How does a small antibody domain hold a surface where greasy side chains sit right beside charged and polar ones? Covering the hydrocarbon is favorable, but each polar group covered along with it loses water and needs a new partner. That is the problem posed by this site on lactoylglutathione lyase from Enterobacterales, and our binder is a nanobody. Every structure and binding effect we discuss is a computed prediction, with no measurement behind it.

The target sequence is: MRIAHIMLRVSNLTRSIKFYTEILNMDLLICKDFPNGKFTIAYVGYGGEFDGALIELTHNWEITEYEIGNGFGHIAIYTEDVFAICDKIILNGGNVVRMPGPKKYGETIIAFATDPDGYQIEFVEYKKTHSINRLNN

The starting nanobody is: QVQLQESGGGLVQAGGSLRLSCAASGSGVEMLLVTWYRQAPGKQREWVATMVTEVSKEYASSVEGRFTLSRDNAKNTVYLQMNSLKPEDTAVYYCNLFWKSRDYWGQGTQVTVSS

Numbering runs sequentially along each chain, without an antibody scheme. In the binder's CDR1, L32 and L33 rest against target L28 and I17, respectively. CDR2 spans the target's helical T14, I17 and K18 and its strand residues C31 and D33. CDR3 meets target T21, E22, N25 and D27. Substitutions always refer to the binder, and we compare each mutant with the baseline, the best design so far.

V52Q/F98M underperforms in silico by a wide margin. In the baseline, binder V52 in CDR2 lies against target I17 and C31, while F98 in CDR3 covers target T21 and E22. The mutant cannot be placed reliably, so we have no new contacts to read. An amide on a nonpolar patch could be costly, as could losing a flat ring, and we cannot separate the two.

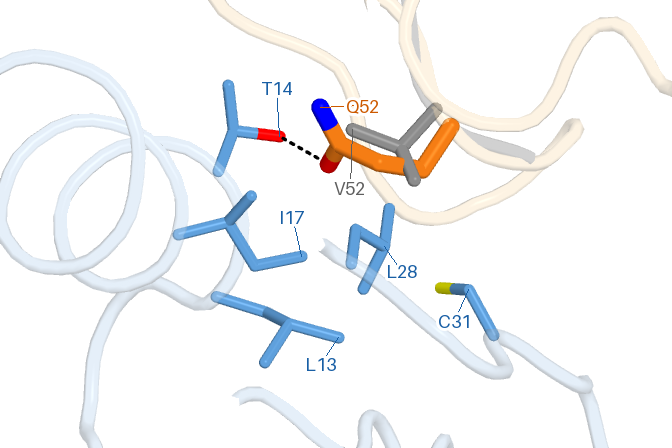
V52Q is shown near target L13, T14, I17, L28 and C31, with the old side chain gray, the new one orange and target residues blue. Dashes in these pictures mark polar contacts in a single prediction; only those that persist from model to model count as bonds in the text.

L32I/S101T is predicted to be strongly deleterious. Binder L32 normally touches target L28, and S101 in CDR3 hydrogen-bonds with target D27 and the backbone of N25. Both replacements branch close to the main chain, which may crowd these contacts, but the model offers no dependable pose to check.

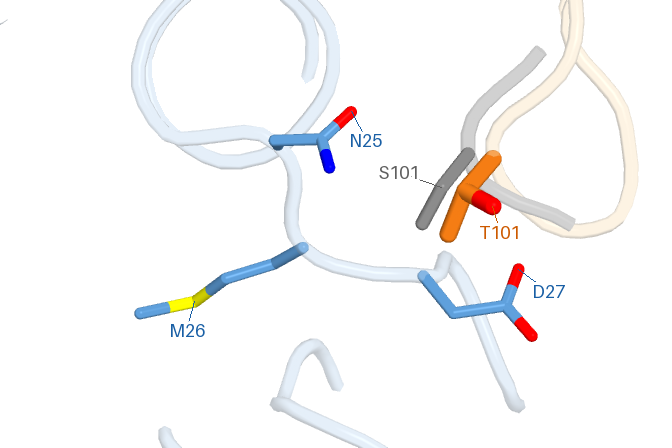
S101T is shown beside target N25, M26 and D27.

For K57Y/S101T, the predicted effect is sharply negative, and the binding geometry is again unresolved. Binder K57 in CDR2 only grazes target T14, so it has little contact to lose. Suspicion falls on the recurring S101T, whose extra methyl might disturb the hydrogen bonds around target D27, though we never see that substitution alone.

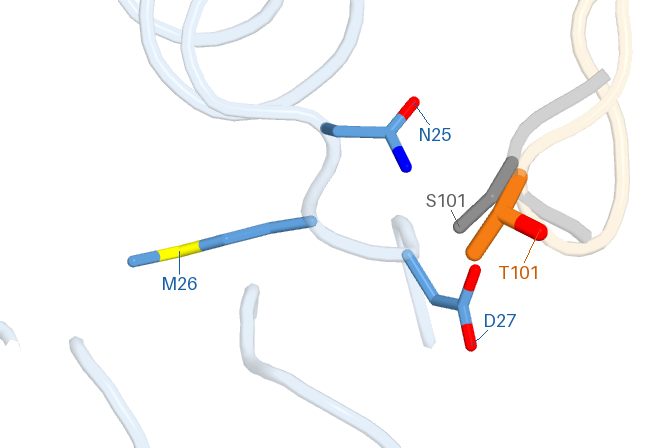
S101T, overlaid on the baseline pose, appears with target N25, M26 and D27.

With L33T/S56M, the modelled interaction gets much weaker. Threonine offers less hydrocarbon than binder L33 presents to target I17. Methionine puts a long nonpolar chain where S56, in CDR2, just brushes target L13, T14, D33 and T40, a largely polar neighborhood. Either could matter, and no trustworthy complex emerges to tell us which.

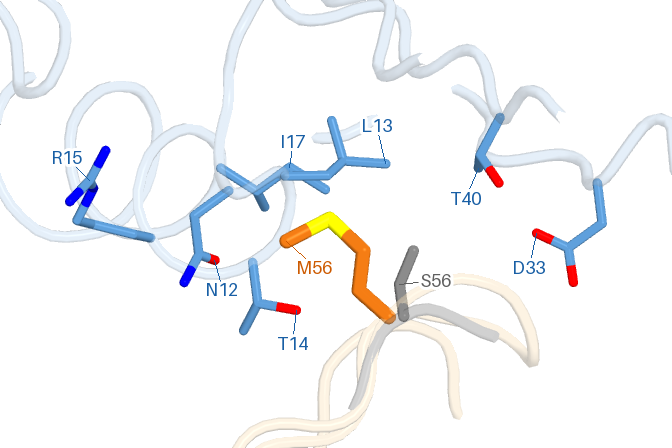
S56M is overlaid on the baseline pose among target residues including L13, T14, D33 and T40.

L32V/F98L/S101N also underperforms badly in silico, with no settled pose. It shortens the side chain meeting target L28, removes the ring over target T21 and E22, and swaps the hydroxyl near target D27 for a larger amide. The changes look conservative, but their combined cost may be more than this interface can absorb.

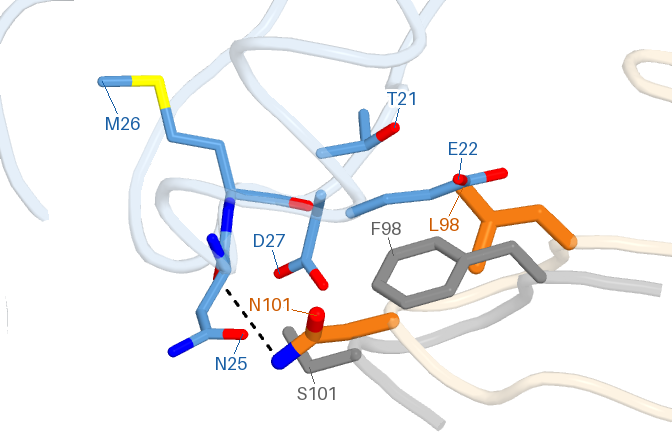
S101N and F98L are shown with target T21, E22, N25, M26 and D27.

The predicted effect of T53K/F98Y/K100H is strongly negative. Binder T53 in CDR2 sits against target C31 and D33 and hydrogen-bonds to that aspartate. Lysine offers complementary charge but may be too long for so close an approach. The mutant also adds a hydroxyl to the ring at 98 and replaces K100, which only skims target D27. Without a credible pose, the cause stays open.

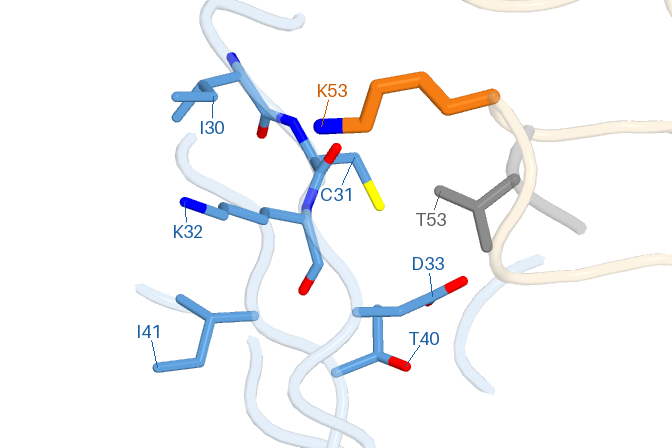
T53K is overlaid on the baseline pose near target C31, K32, D33 and T40.

L32Y/E54S makes the modelled interaction far weaker, and its placement is uncertain too. Binder E54 in CDR2 has only a glancing contact with target D33, whereas L32 leans directly on target L28. A bulky tyrosine may fit that contact poorly, although serine could also alter the CDR2 loop. Our baseline is still the starting design.

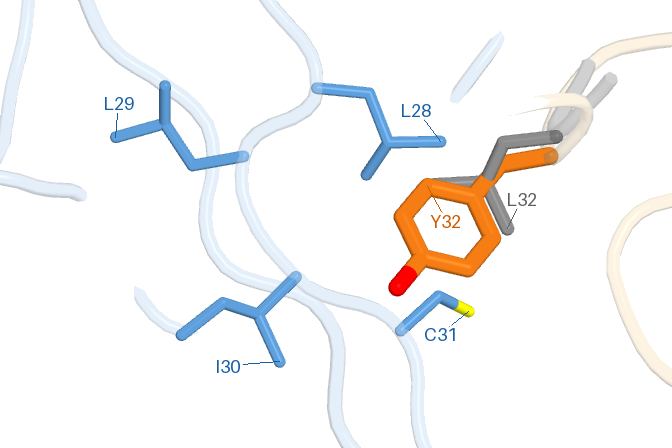
L32Y is shown alongside target L28, L29, I30 and C31.

V55Y/S101R outperforms the baseline in silico. In CDR2, binder Y55 keeps valine's backbone hydrogen bond to target D33 and its contacts with D33 and W61, now offering a broad ring. R101 gives up serine's hydrogen bond to the target N25 backbone, but keeps a backbone bond to D27, lies along that residue and forms a salt bridge with it. Charge pairing and aromatic surface are both plausible contributors, and we carry both substitutions forward.

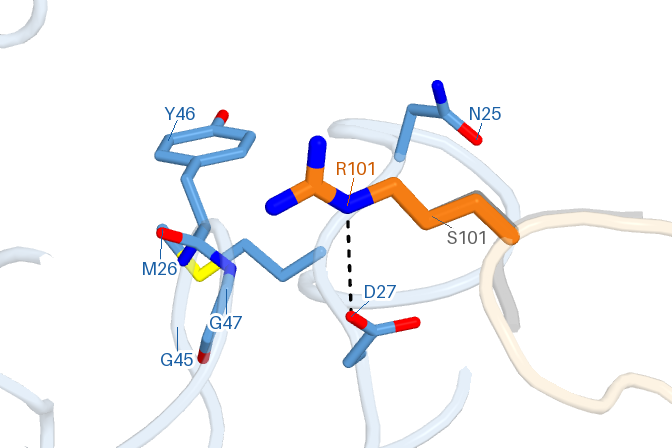
S101R is shown with target N25, M26, D27 and Y46.

T53S is predicted to be neutral. Serine keeps the hydrogen bond to target D33 but loses threonine's packing against C31 and D33. Meanwhile, binder E54 gains a backbone bond to D33, Y55 reaches target P35, and T50 loses its packing against target K18. These shifts apparently balance, suggesting that the methyl is dispensable. The baseline stays.

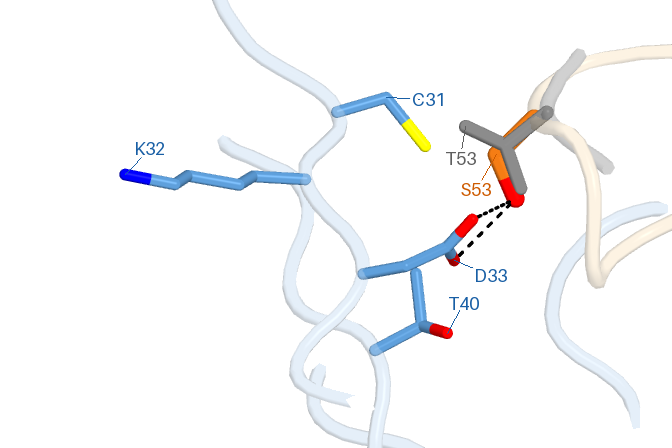
T53S is shown next to target C31, K32, D33 and T40.

T53N is predicted to be deleterious, so we leave it behind. Asparagine still touches target C31 and D33, but its hydrogen bond goes to the C31 backbone instead of D33. Binder E54 gains the same backbone bond as before, evidently without compensating. Taken with serine, this suggests that position 53 prefers a small hydroxyl directed at the aspartate.

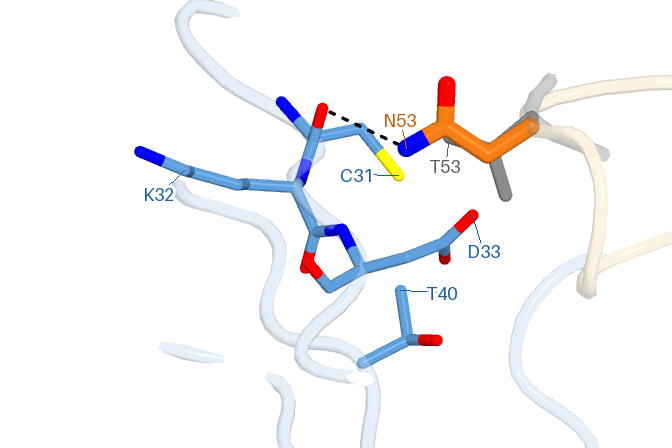
T53N is shown next to target C31, K32, D33 and T40.

With E58D, the modelled interaction gets stronger, and this becomes our baseline. In CDR2, binder E58 hydrogen-bonds to target N12 and rests on T14, while the shorter aspartate hardly reaches either. Binder L32 picks up target C31, but T50 loses its hydrogen bond to target K18, and binder D103 comes near the like-charged target E22. These contacts do not explain the gain.

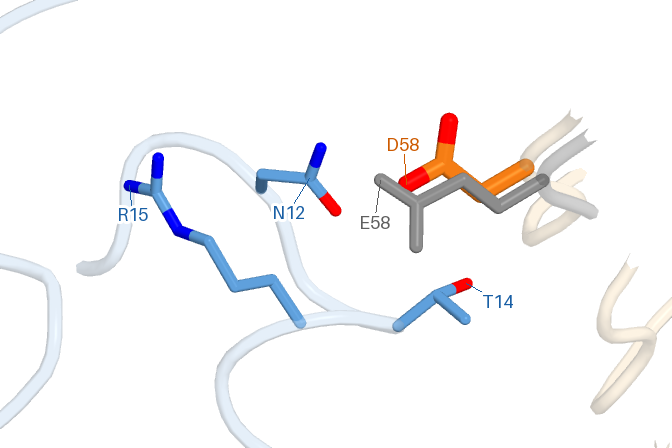
E58D is shown near target N12, T14 and R15.

T53S/F98W is predicted to be beneficial. Binder W98 still covers target T21 and E22, extends to N25, and hydrogen-bonds to the M26 backbone, which phenylalanine's ring cannot do. S53 keeps its bond to target D33, again accompanied by the E54 backbone bond and the Y55 contact with target P35, while L32 loses target C31. Because T53S was neutral on the previous baseline, tryptophan is the likelier source of the gain. We keep both.

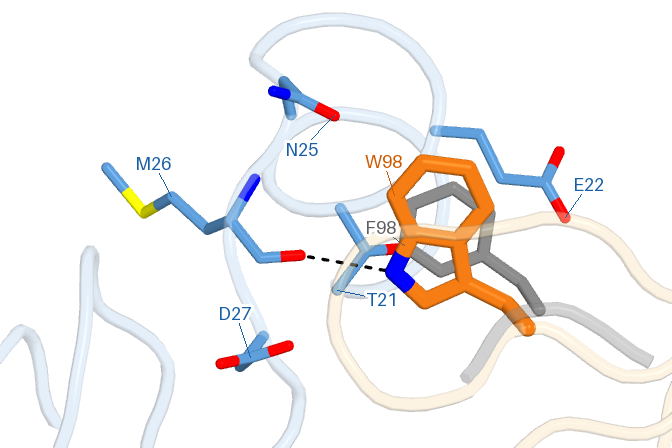
F98W is shown against target T21, E22, N25, M26 and D27.

For S56N/K100R/D103S, the predicted effect is positive. Where serine was a marginal neighbor, binder N56 nestles against target L13 and hydrogen-bonds to D33 and T40. In CDR3, R100 preserves the backbone bond that K100 by now makes to target D27. S103 has no steady contact, but removes a negative charge near target E22. Elsewhere, binder T50 and D58 recover hydrogen bonds to target K18 and N12, respectively, and R101 gains contact with target M26 while losing its backbone bond to D27. New polar partners and less repulsion could both help, and all three substitutions enter the baseline.

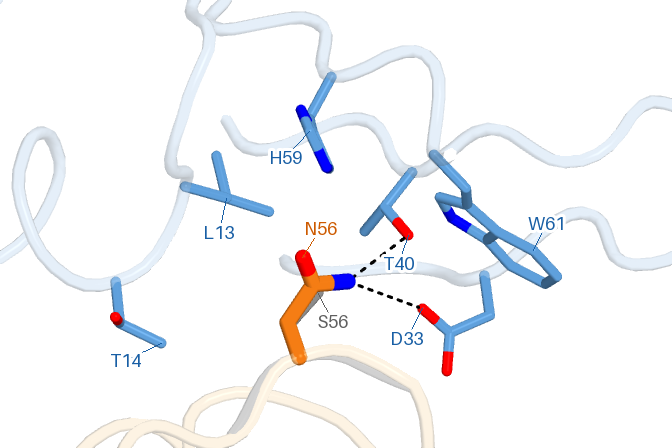
S56N is shown among target L13, T14, D33, T40, H59 and W61.

E54Y/W98H underperforms heavily in silico. Binder Y54 retains the backbone bond to target D33, which needs no particular side chain. H98 keeps contact with target T21 and E22 and the bond to the M26 backbone, but no longer reaches N25. The smaller ring may cover too little, although that lost contact hardly explains so large a drop, and tyrosine may share the blame.

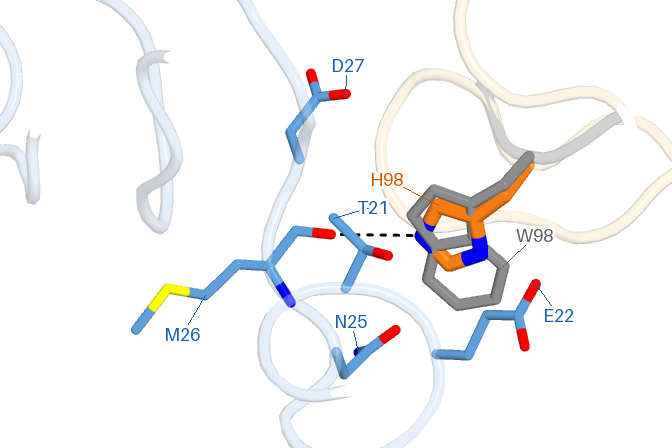
W98H is shown against target T21, E22, N25, M26 and D27.

With W98Y/R100Y, the modelled interaction gets weaker. Binder Y98 stays on target T21 and E22 and hydrogen-bonds to N25 and the backbones of T21 and M26, but no longer lies against N25. Y100 loses the backbone bond to target D27, while binder L33 and R101 lose contact with target T21 and M26, respectively. The added hydrogen bonds apparently cannot offset these losses, and the baseline holds.

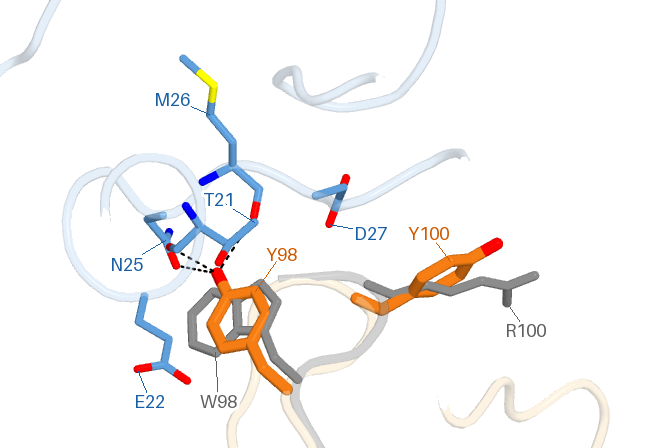
W98Y and R100Y are shown with target T21, E22, N25, M26 and D27.

S53P/R100Y is predicted to be highly deleterious. Proline touches target C31 but has no hydroxyl for D33, and Y100 again slips from target D27. Binder Y55 loses its packing against D33, T50 loses its bond to target K18, and L33 shifts from target T21 to K18. R101 gains contact with target N25 and a backbone bond to D27, yet the design still suffers. The result fits a preference for a hydroxyl at 53, though proline's effect is not isolated.

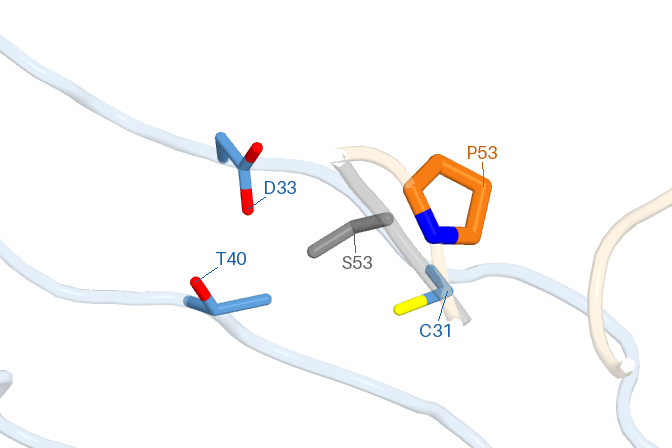
S53P is shown near target C31, D33 and T40.

The best design overall is therefore T53S/V55Y/S56N/E58D/F98W/K100R/S101R/D103S. It far outperforms the starting nanobody in silico, and its interface is predicted with confidence.

Its sequence is: QVQLQESGGGLVQAGGSLRLSCAASGSGVEMLLVTWYRQAPGKQREWVATMVSEYNKDYASSVEGRFTLSRDNAKNTVYLQMNSLKPEDTAVYYCNLWWRRRSYWGQGTQVTVSS

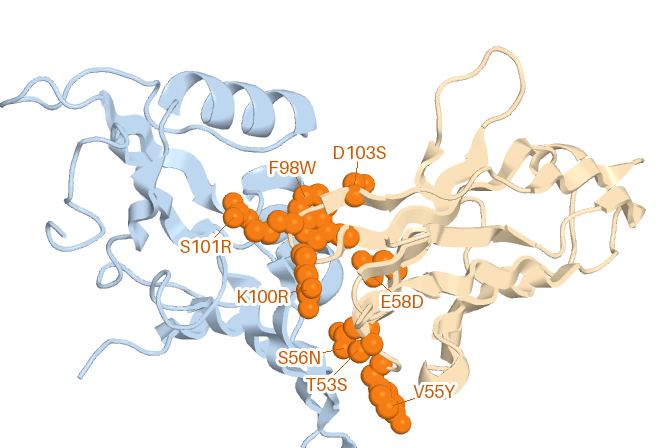
The whole final complex shows the target in pale blue and the binder in pale orange, with side chains that differ from the start as orange spheres.

So what does this target want? The predictions favor a nonpolar center, with binder L32, L33 and V52 covering target L28, I17 and C31, and binder T35 and T50 hydrogen-bonding to target K18 alongside. Around target D33, they favor a small hydroxyl at binder 53, backbone bonds from 54 and 55, a tyrosine at 55 reaching target P35 and W61, and an amide at 56 bridging D33 and T40. Near target N12, aspartate at 58 is preferred to glutamate, for unclear reasons.

In CDR3, they favor tryptophan at 98, combining broad coverage of target T21, E22 and N25 with a bond to the M26 backbone. The best design also has arginines at 100 and 101 beside target D27, and no acid at 103 facing target E22. The predictions argue against asparagine at 53 and, with less certainty because those substitutions came in combination, against lysine or proline there, smaller side chains at 98, tyrosine at 100, threonine at 101 and changes to the nonpolar center.